The starting design was a 113-residue nanobody against a telomere-length maintenance and DNA damage repair domain-containing protein from Pentapetalae. All structures and binding outcomes here were computed, not measured.

Target sequence: MVTSRDVQEIVSKLSSDKAKTREEGIKFLNTWLEGERSIGFCKYLGKKTAELKPDEIPHSETWPFFTNLLIQCASLEISSSSKRRLPKLICAKSLRIVVQHAEDDKFSGKRLPLLAVVKNLFNHICEVLHNDNVPSFQLEYGIILRHLLTVRDYRFQMKRRTYCSESMISTNNL

Starting design: QVQLQESGGGLVQPGGSLRLSCAASGTLASIENMGWYRQAPGKERELVASILNTGIAIYAESVEGRFTISRDNVKNTLYLQMNSLKPEDTAMYYCRDFSSTSWGQGTQVTVSS

In silico complex, binder last:
């Protein structure tokens, strides 16, 4: 069972001001997402997100916070040499899994935190797909983008915000 | 749409310090992710520091321990305190809202003896 302590330990590593500690956190997170704890982890984040008040800033045990933190980590790793691609890939996989399971936890009443995260996530994905032609990134981020574009609320909001080129959107198909 | 304006760059000797400012035309507290990027001549733009609206800040390995990002939601200003500057820190520096697709003109930092 995933506990608050488990989530806080991962968040502590990912939010470290030391790049090496963040890399350790990313690798540790990957062992969870490849194992039996993947579903339990995402359900925990979803449960905590559903408990948010409408105007509450998402705290560290919620999937909007966790998604934004992963975007920060991945964005810092984009400027790394090619030898640091594994951390980027793990961040992409984590984002995919978190986003895909976020809809299962009935937090539709928390759309405001979700909308802000969706804008940041969409912009991040478009930058990576525009600048990187690595098949594994295209797979993971393409799945996220397809998911965001098929969810009615997110698709409507993305059509009003021009964050990607038209070619990237049409390449990914709804 | 919040507009951002960078300032505070200049010429400084190795080991020196500078504080960059990024003034926002709107409410800074509503922006979830912000950061400072830099671009040296002939290189790609890179993120060097990032901060969430919760105050969580993380740094590129090349600047950890030397740079500090902070935000002042009352003054609507994002800061980058740069200490122990090195010649390789020479670049044009940009602040950015991660939800934005536009870039400002930036502020030049030159570290030279």
């Amino acid at each position: 069972m995933v506990t608050s302590r488990d989530v806080q330990e991962i968040v502590s590593k990912l939010s470290s001001d030391k790049a090496k500690t963040r890399e350790e956190g990313i690798k540790f997170l990957n062992t969870w997402l490849e194992g039996e704890r993947s579903i339990g982890f995402c359900k925990y984040l979803g449960k905590k997100t559903a408990e948010l008040k409408p105007d509450e800033i998402p705290h560290s045990e919620t999937w909007p916070f966790f998604t934004n933190l992963l975007i920060q980590c991945a964005s810092l790793e984009i400027s790394s040499s090619s030898k640091r691609r594994l951390p980027k890939l793990i961040c992409a996989k984590s984002l995919r899994i978190v986003v895909q399971h976020a809809e299962d936890d009935k937090f539709s009443g928390k759309r405001l935190p979700l909308l802000a995260v969706v804008k940041n996530l969409f912009n991040h994905i478009c930058e990576v797909l525009h600048n990187d032609n690595v098949p594994s990134f295209q797979l993971e981020y393409g799945i996220i983008l397809r998911h965001l574009l098929t969810v009615r609320d997110y698709r409507f909001q993305m059509k009003r915000r021009t964050y990607c080129s038209e070619s990237m959107i049409s390449t990914n198909n709804l | 749409q919040v507009q951002l304006q960078e300032s505070g760059g200049g010429l400084v000797q190795p080991g020196g310090s500078l504080r960059l400012s990024c003034a926002a035309s709107g409410t800074l507290a509503s922006i979830e992710n912000m950061g400072w990027y830099r671009q040296a001549p002939g290189k790609e733009r890179e993120l060097v520091a990032s901060i969430l609206n919760t105050g969580i800040a993380i740094y590129a390995e090349s600047v950890e321990g030397r740079f500090t990002i902070s935000r002042d939601n009352v003054k609507n200003t994002l800061y980058l305190q740069m200490n122990s500057l090195k010649p390789e820190d020479t670049a044009m520096y940009y602040c950015r809202d991660f939800s934005s697709t536009s870039w400002g003109q930036g502020t030049q930092v030159t570290v030279s003896s």

Numbering is sequential along each chain, not an antibody scheme. The binder's CDR2 lay across target helix residues F65, N68, Q72 and L76, reaching S15 and R22. CDR1 met target N68, while CDR3 reached target N123 and E127. Each step changed the incumbent, the best design so far.

## Step 1: I51S+L52T

In CDR2, I51 grazed target Q72, and L52 rested on target F65, N68 and Q72. With these swaps, binding was predicted to weaken greatly. No reliable pose emerged, so lost hydrophobic packing is only a possible cause.

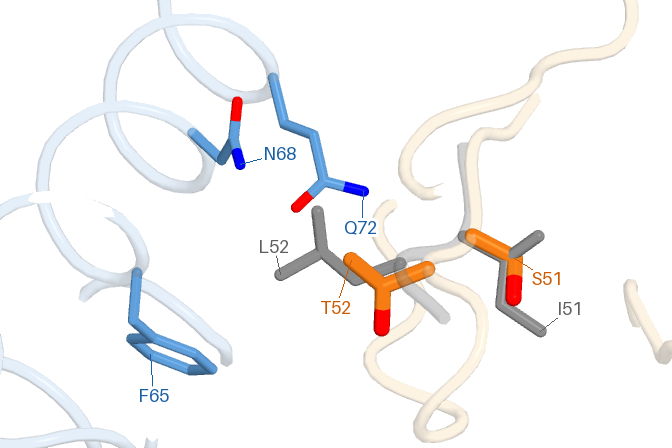
I51S+L52T laid onto the earlier pose near target F65, N68 and Q72, with old side chains gray, new ones orange and target residues blue. Throughout, dashed lines are the polar contacts of just the one model drawn; a bond that most other predictions lack is treated as absent in the text.

## Step 2: N33K

N33 in CDR1 leaned on target N68. Lysine probably left the binder holding far less tightly. The variant could not be placed confidently; a long, charged side chain may fit poorly against this helix.

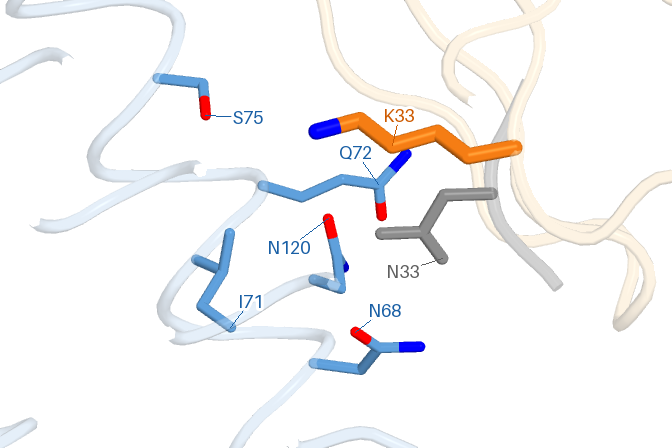
N33K near target N68, I71 and Q72.

## Step 3: L52I+F98L

Binder L52 touched target F65, N68 and Q72; F98 in CDR3 touched target I71 and hydrogen-bonded through backbone to N123. Of incumbent and variant, the better predicted binder was the incumbent. I52 lost target N68, L98 made only glancing contacts, and neighboring CDR3 contacts disappeared, suggesting a poorer fit at either site.

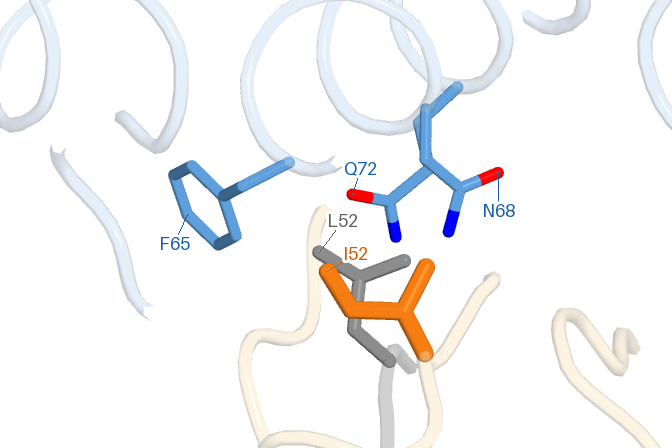
L52I near target F65, N68 and Q72.

## Step 4: L52R+S100N

Binder L52 sat against target F65, and S100 in CDR3 had a backbone hydrogen bond to target N123. Once both were swapped, the nanobody became a much weaker predicted binder. No dependable pose remained, though arginine plausibly suited the hydrophobic patch poorly.

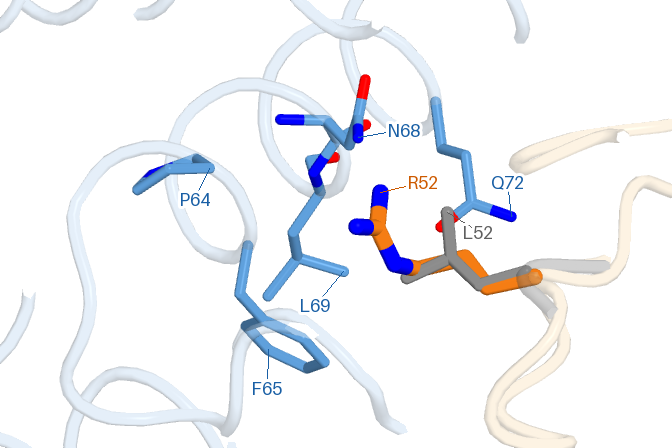
L52R laid onto the earlier pose near target F65, N68 and L69.

## Step 5: S50Q+L52Q

Both CDR2 residues touched target Q72, S50 with a hydrogen bond. In the variant, the modelled hold was far weaker. Its placement was uncertain; two long polar side chains may have crowded the site.

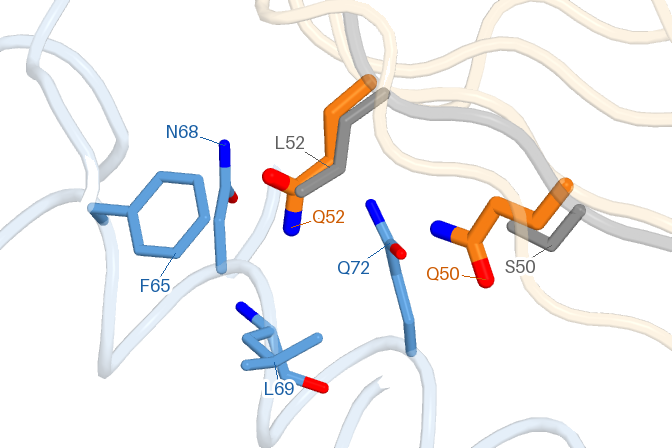
S50Q+L52Q near target F65, L69 and Q72.

## Step 6: I56V+I58L

In CDR2, I56 touched target S15 and F65, and I58 touched target S15, R22, Q72, C73 and L76. With both swaps applied, binding was expected to strengthen, and the variant became the incumbent. V56 kept the same partners, while L58 met target R22, L69 and L76. Either reshaped hydrophobic side chain may have fitted better.

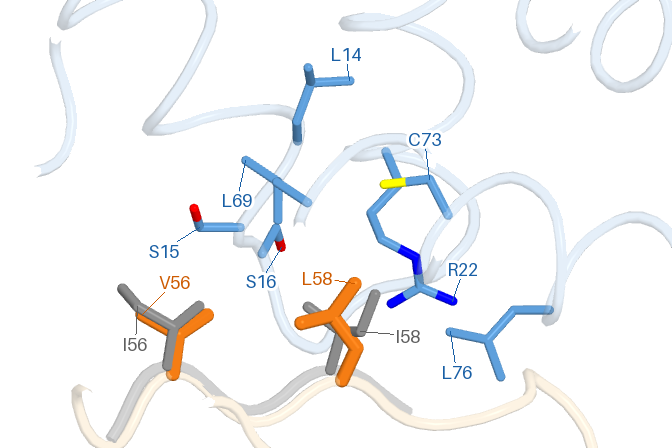
I56V+I58L near target S15, R22, L69 and L76.

## Step 7: N33L

Binder N33 now hydrogen-bonded to target N68. Leucine left the binder with tighter predicted binding and was kept. L33 lay against target I71 and Q72, and binder F98 regained target I71. Nonpolar packing apparently outweighed the lost hydrogen bond.

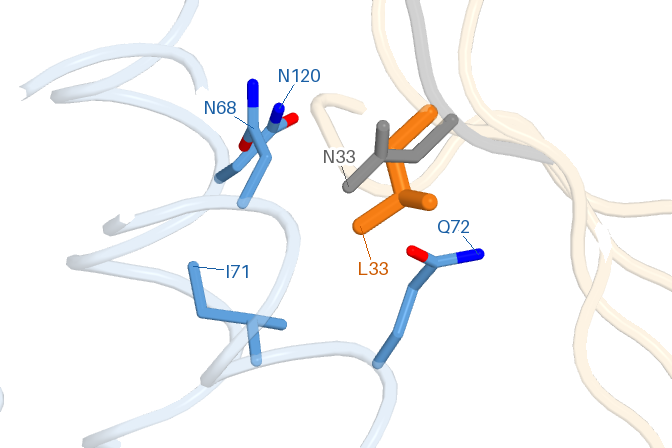
N33L near target N68, I71 and Q72.

## Step 8: L58Q+Y59N

Binder L58 now touched target S15, R22, Q72, C73 and L76, and Y59 had a backbone hydrogen bond to target R22. Of the two designs, the variant was the better computed binder and became the incumbent. Q58 hydrogen-bonded to the backbone of target L14 and retained much of the packing, while N59 made little contact. The new bond may have helped, but neither swap was tested alone.

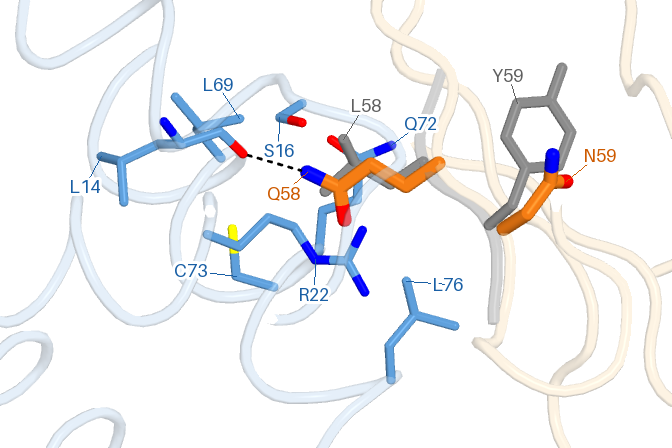
L58Q+Y59N near target L14, R22, Q72 and L76.

## Step 9: R96Y+S99Y

In CDR3, R96 formed a salt bridge with target E127; S99 touched target K119 and made backbone hydrogen bonds to N120, N123 and R161. Once the tyrosines were introduced, predicted binding became much weaker. Y96 hydrogen-bonded to target N120 and Y99 met target P58, probably poor compensation for the lost polar network.

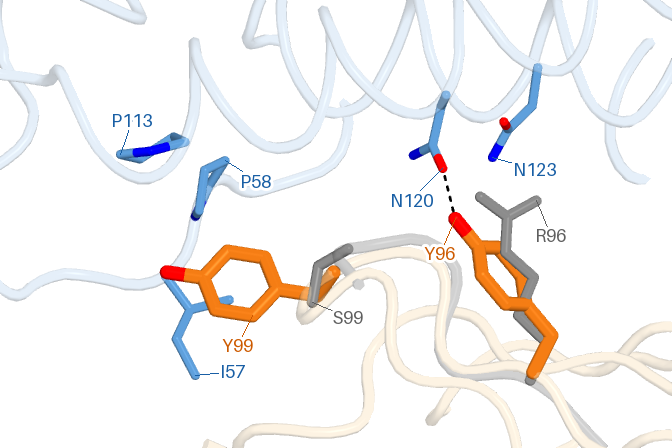
R96Y+S99Y near target P58, N120 and N123, with the old binder laid onto the new pose.

## Step 10: S50N+R96Y

Binder S50 hydrogen-bonded to target Q72, and R96 paired with target E127. The variant's computed hold was far weaker. N50 added bonding to target Q72, but Y96 scarcely reached target E127, so the missing salt bridge was a likely cost.

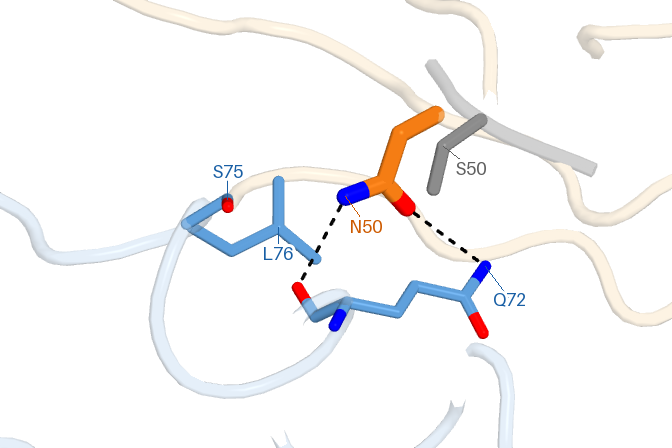
S50N near target Q72, S75 and L76.

## Step 11: L52F+N53G

Binder L52 nestled among target F65, N68, L69 and Q72, while N53 brushed target I57. With these swaps, binding was expected to weaken. F52 kept those partners, G53 had no lasting contact, and binder T54 lost target F65. The larger ring or the flexible glycine may have shifted CDR2.

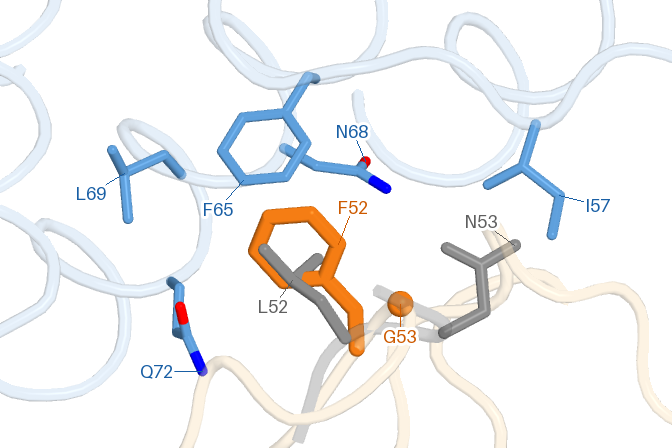
L52F+N53G near target I57, F65 and L69.

## Step 12: I51T+L52H

Binder I51 skimmed target Q72, and L52 covered the patch around target F65 and L69. The swaps probably left binding about as tight, and the incumbent stayed. T51 remained marginal and H52 touched only target F65. New CDR1 contacts with target N68 and N120 may have compensated.

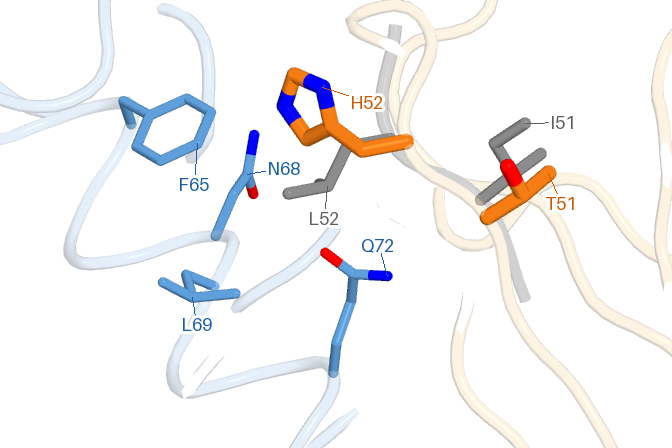
I51T+L52H near target F65, N68 and Q72.

## Step 13: V56R+T101S

Binder V56 touched target S15 and had a backbone hydrogen bond to Q72; T101 in CDR3 grazed target N123 and R161. Between the two designs, the prediction favored the incumbent. R56 hydrogen-bonded to target S15 and reached V11 and F65, while S101 stayed peripheral. These contacts did not explain the decline.

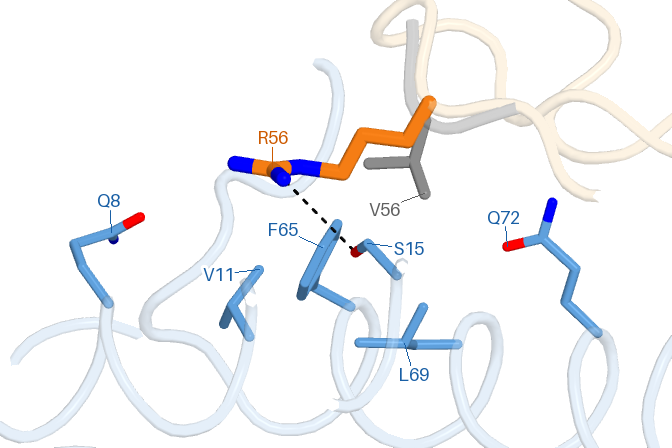
V56R near target V11, S15 and F65.

## Step 14: V56N+S99D

Binder V56 rested on target S15, and S99 made backbone bonds to target N120, N123 and R161. Once both were replaced, the design became a much weaker binder in the model. N56 hydrogen-bonded to target S15, while D99 kept only target K119. Losing those CDR3 bonds was a likely cause.

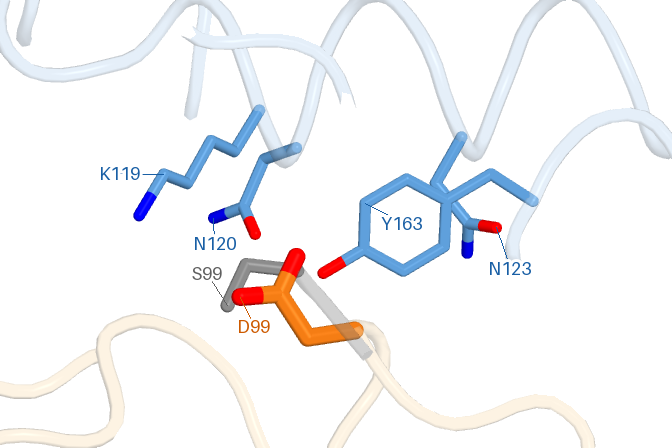
S99D near target K119, N120 and N123.

## Step 15: L33Y

Binder L33 lay against target Q72. With tyrosine there, the predicted hold was far weaker. Y33 also reached target I71 and N120, but CDR3 lost contact with target S75 and a backbone bond to N123. The bulky, polar-tipped ring may have displaced that loop.

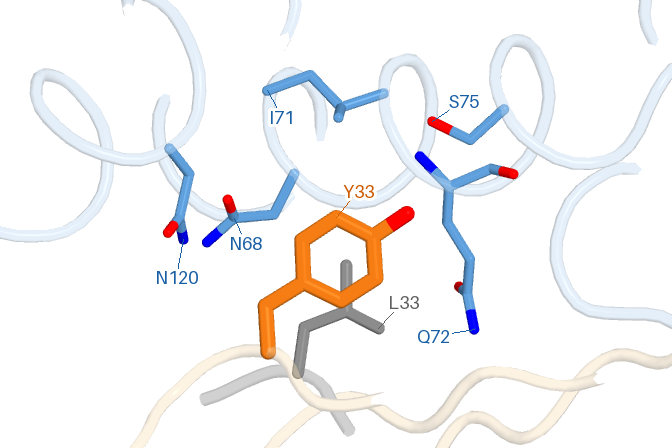
L33Y near target I71, Q72 and N120.

## Step 16: Q58K+N59V

Binder Q58 bonded to the backbone of target L14, and N59 lightly touched target D17, R22 and L76. With this pair applied, binding was predicted to weaken. K58 kept that bond and added contacts, and V59 gained a backbone bond to target R22. The contacts gave no explanation, though lysine's charge beside that arginine may have been unfavorable.

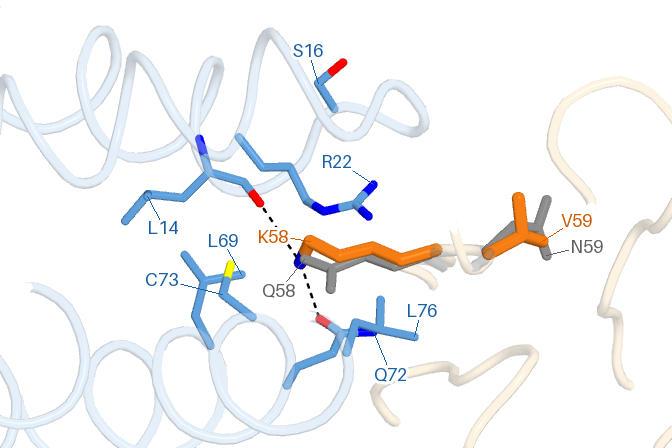
Q58K+N59V near target L14, R22 and Q72.

## Step 17: E32W+V56E

E32 in CDR1 only brushed target N68, A116 and N120, while binder V56 met target S15 and Q72. The swaps probably left the binder holding far less tightly. No trustworthy pose was found, so added bulk and added charge both remained possible causes.

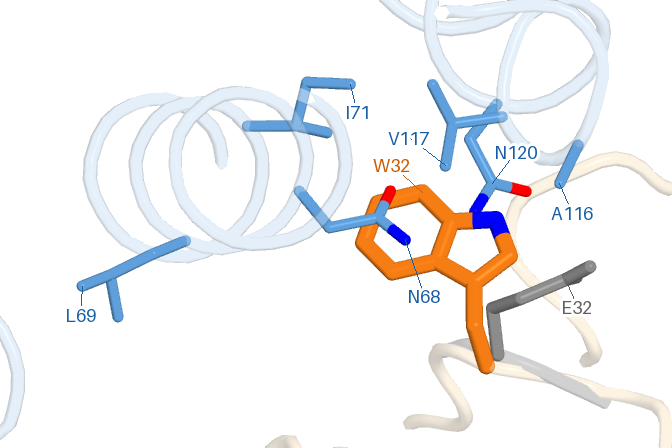
E32W laid onto the earlier pose near target N68, A116 and N120.

## Step 18: L33F+R96Y

Binder L33 touched target Q72, and R96 bridged to target E127. Of the two designs, the incumbent was the better modelled binder. F33 met target I71 and Q72, but Y96 had no stable partner, again suggesting that the salt bridge mattered.

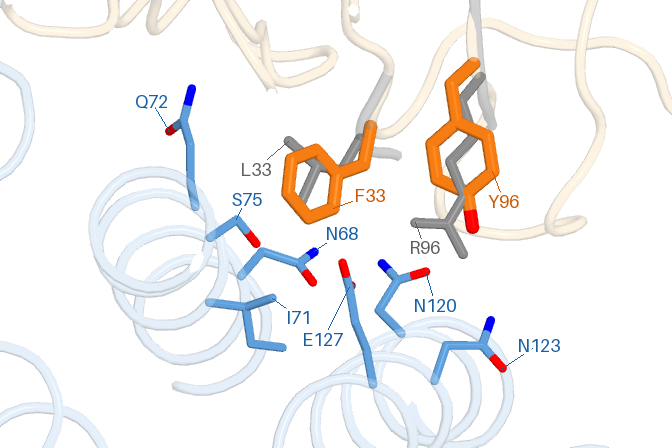
L33F+R96Y near target I71, Q72 and E127.

## The resulting design

The best design was the incumbent from step 8, carrying N33L+I56V+I58Q+Y59N. It was predicted to bind far better than the start, with a confidently modelled interface.

Final design: QVQLQESGGGLVQPGGSLRLSCAASGTLASIELMGWYRQAPGKERELVASILNTGVAQNAESVEGRFTISRDNVKNTLYLQMNSLKPEDTAMYYCRDFSSTSWGQGTQVTVSS

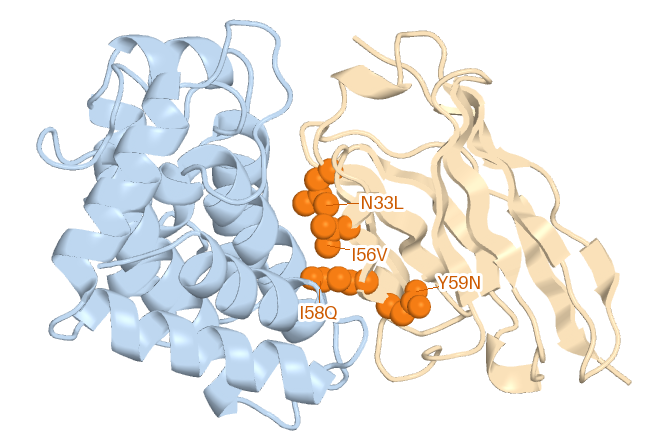
The final complex, with the target pale blue, the binder pale orange and side chains changed from the start as orange spheres.

## What the target wants

The predictions favored a binder whose CDR2 surrounded target Q72 while CDR3 held target N123 and E127, with framework L47 against target S75 and L76.

In CDR2, they favored a small hydrogen-bonding serine at 50, leucine at 52 against target F65 and L69, compact valine at 56, and neutral glutamine at 58 reaching the backbone of target L14. Histidine at 52 was tolerated alongside I51T. In CDR3, they favored R96 for its salt bridge and F98, S99 and S100 for their backbone hydrogen bonds. These preferences came from paired swaps and are less certain than the one for leucine at binder position 33, which was tested alone.

Lysine and tyrosine at 33 were strongly disfavored. Predicted binding also fell in every variant that removed R96, enlarged S50 or S99, or put arginine, lysine or glutamate at binder position 52, 56 or 58, even when new contacts appeared.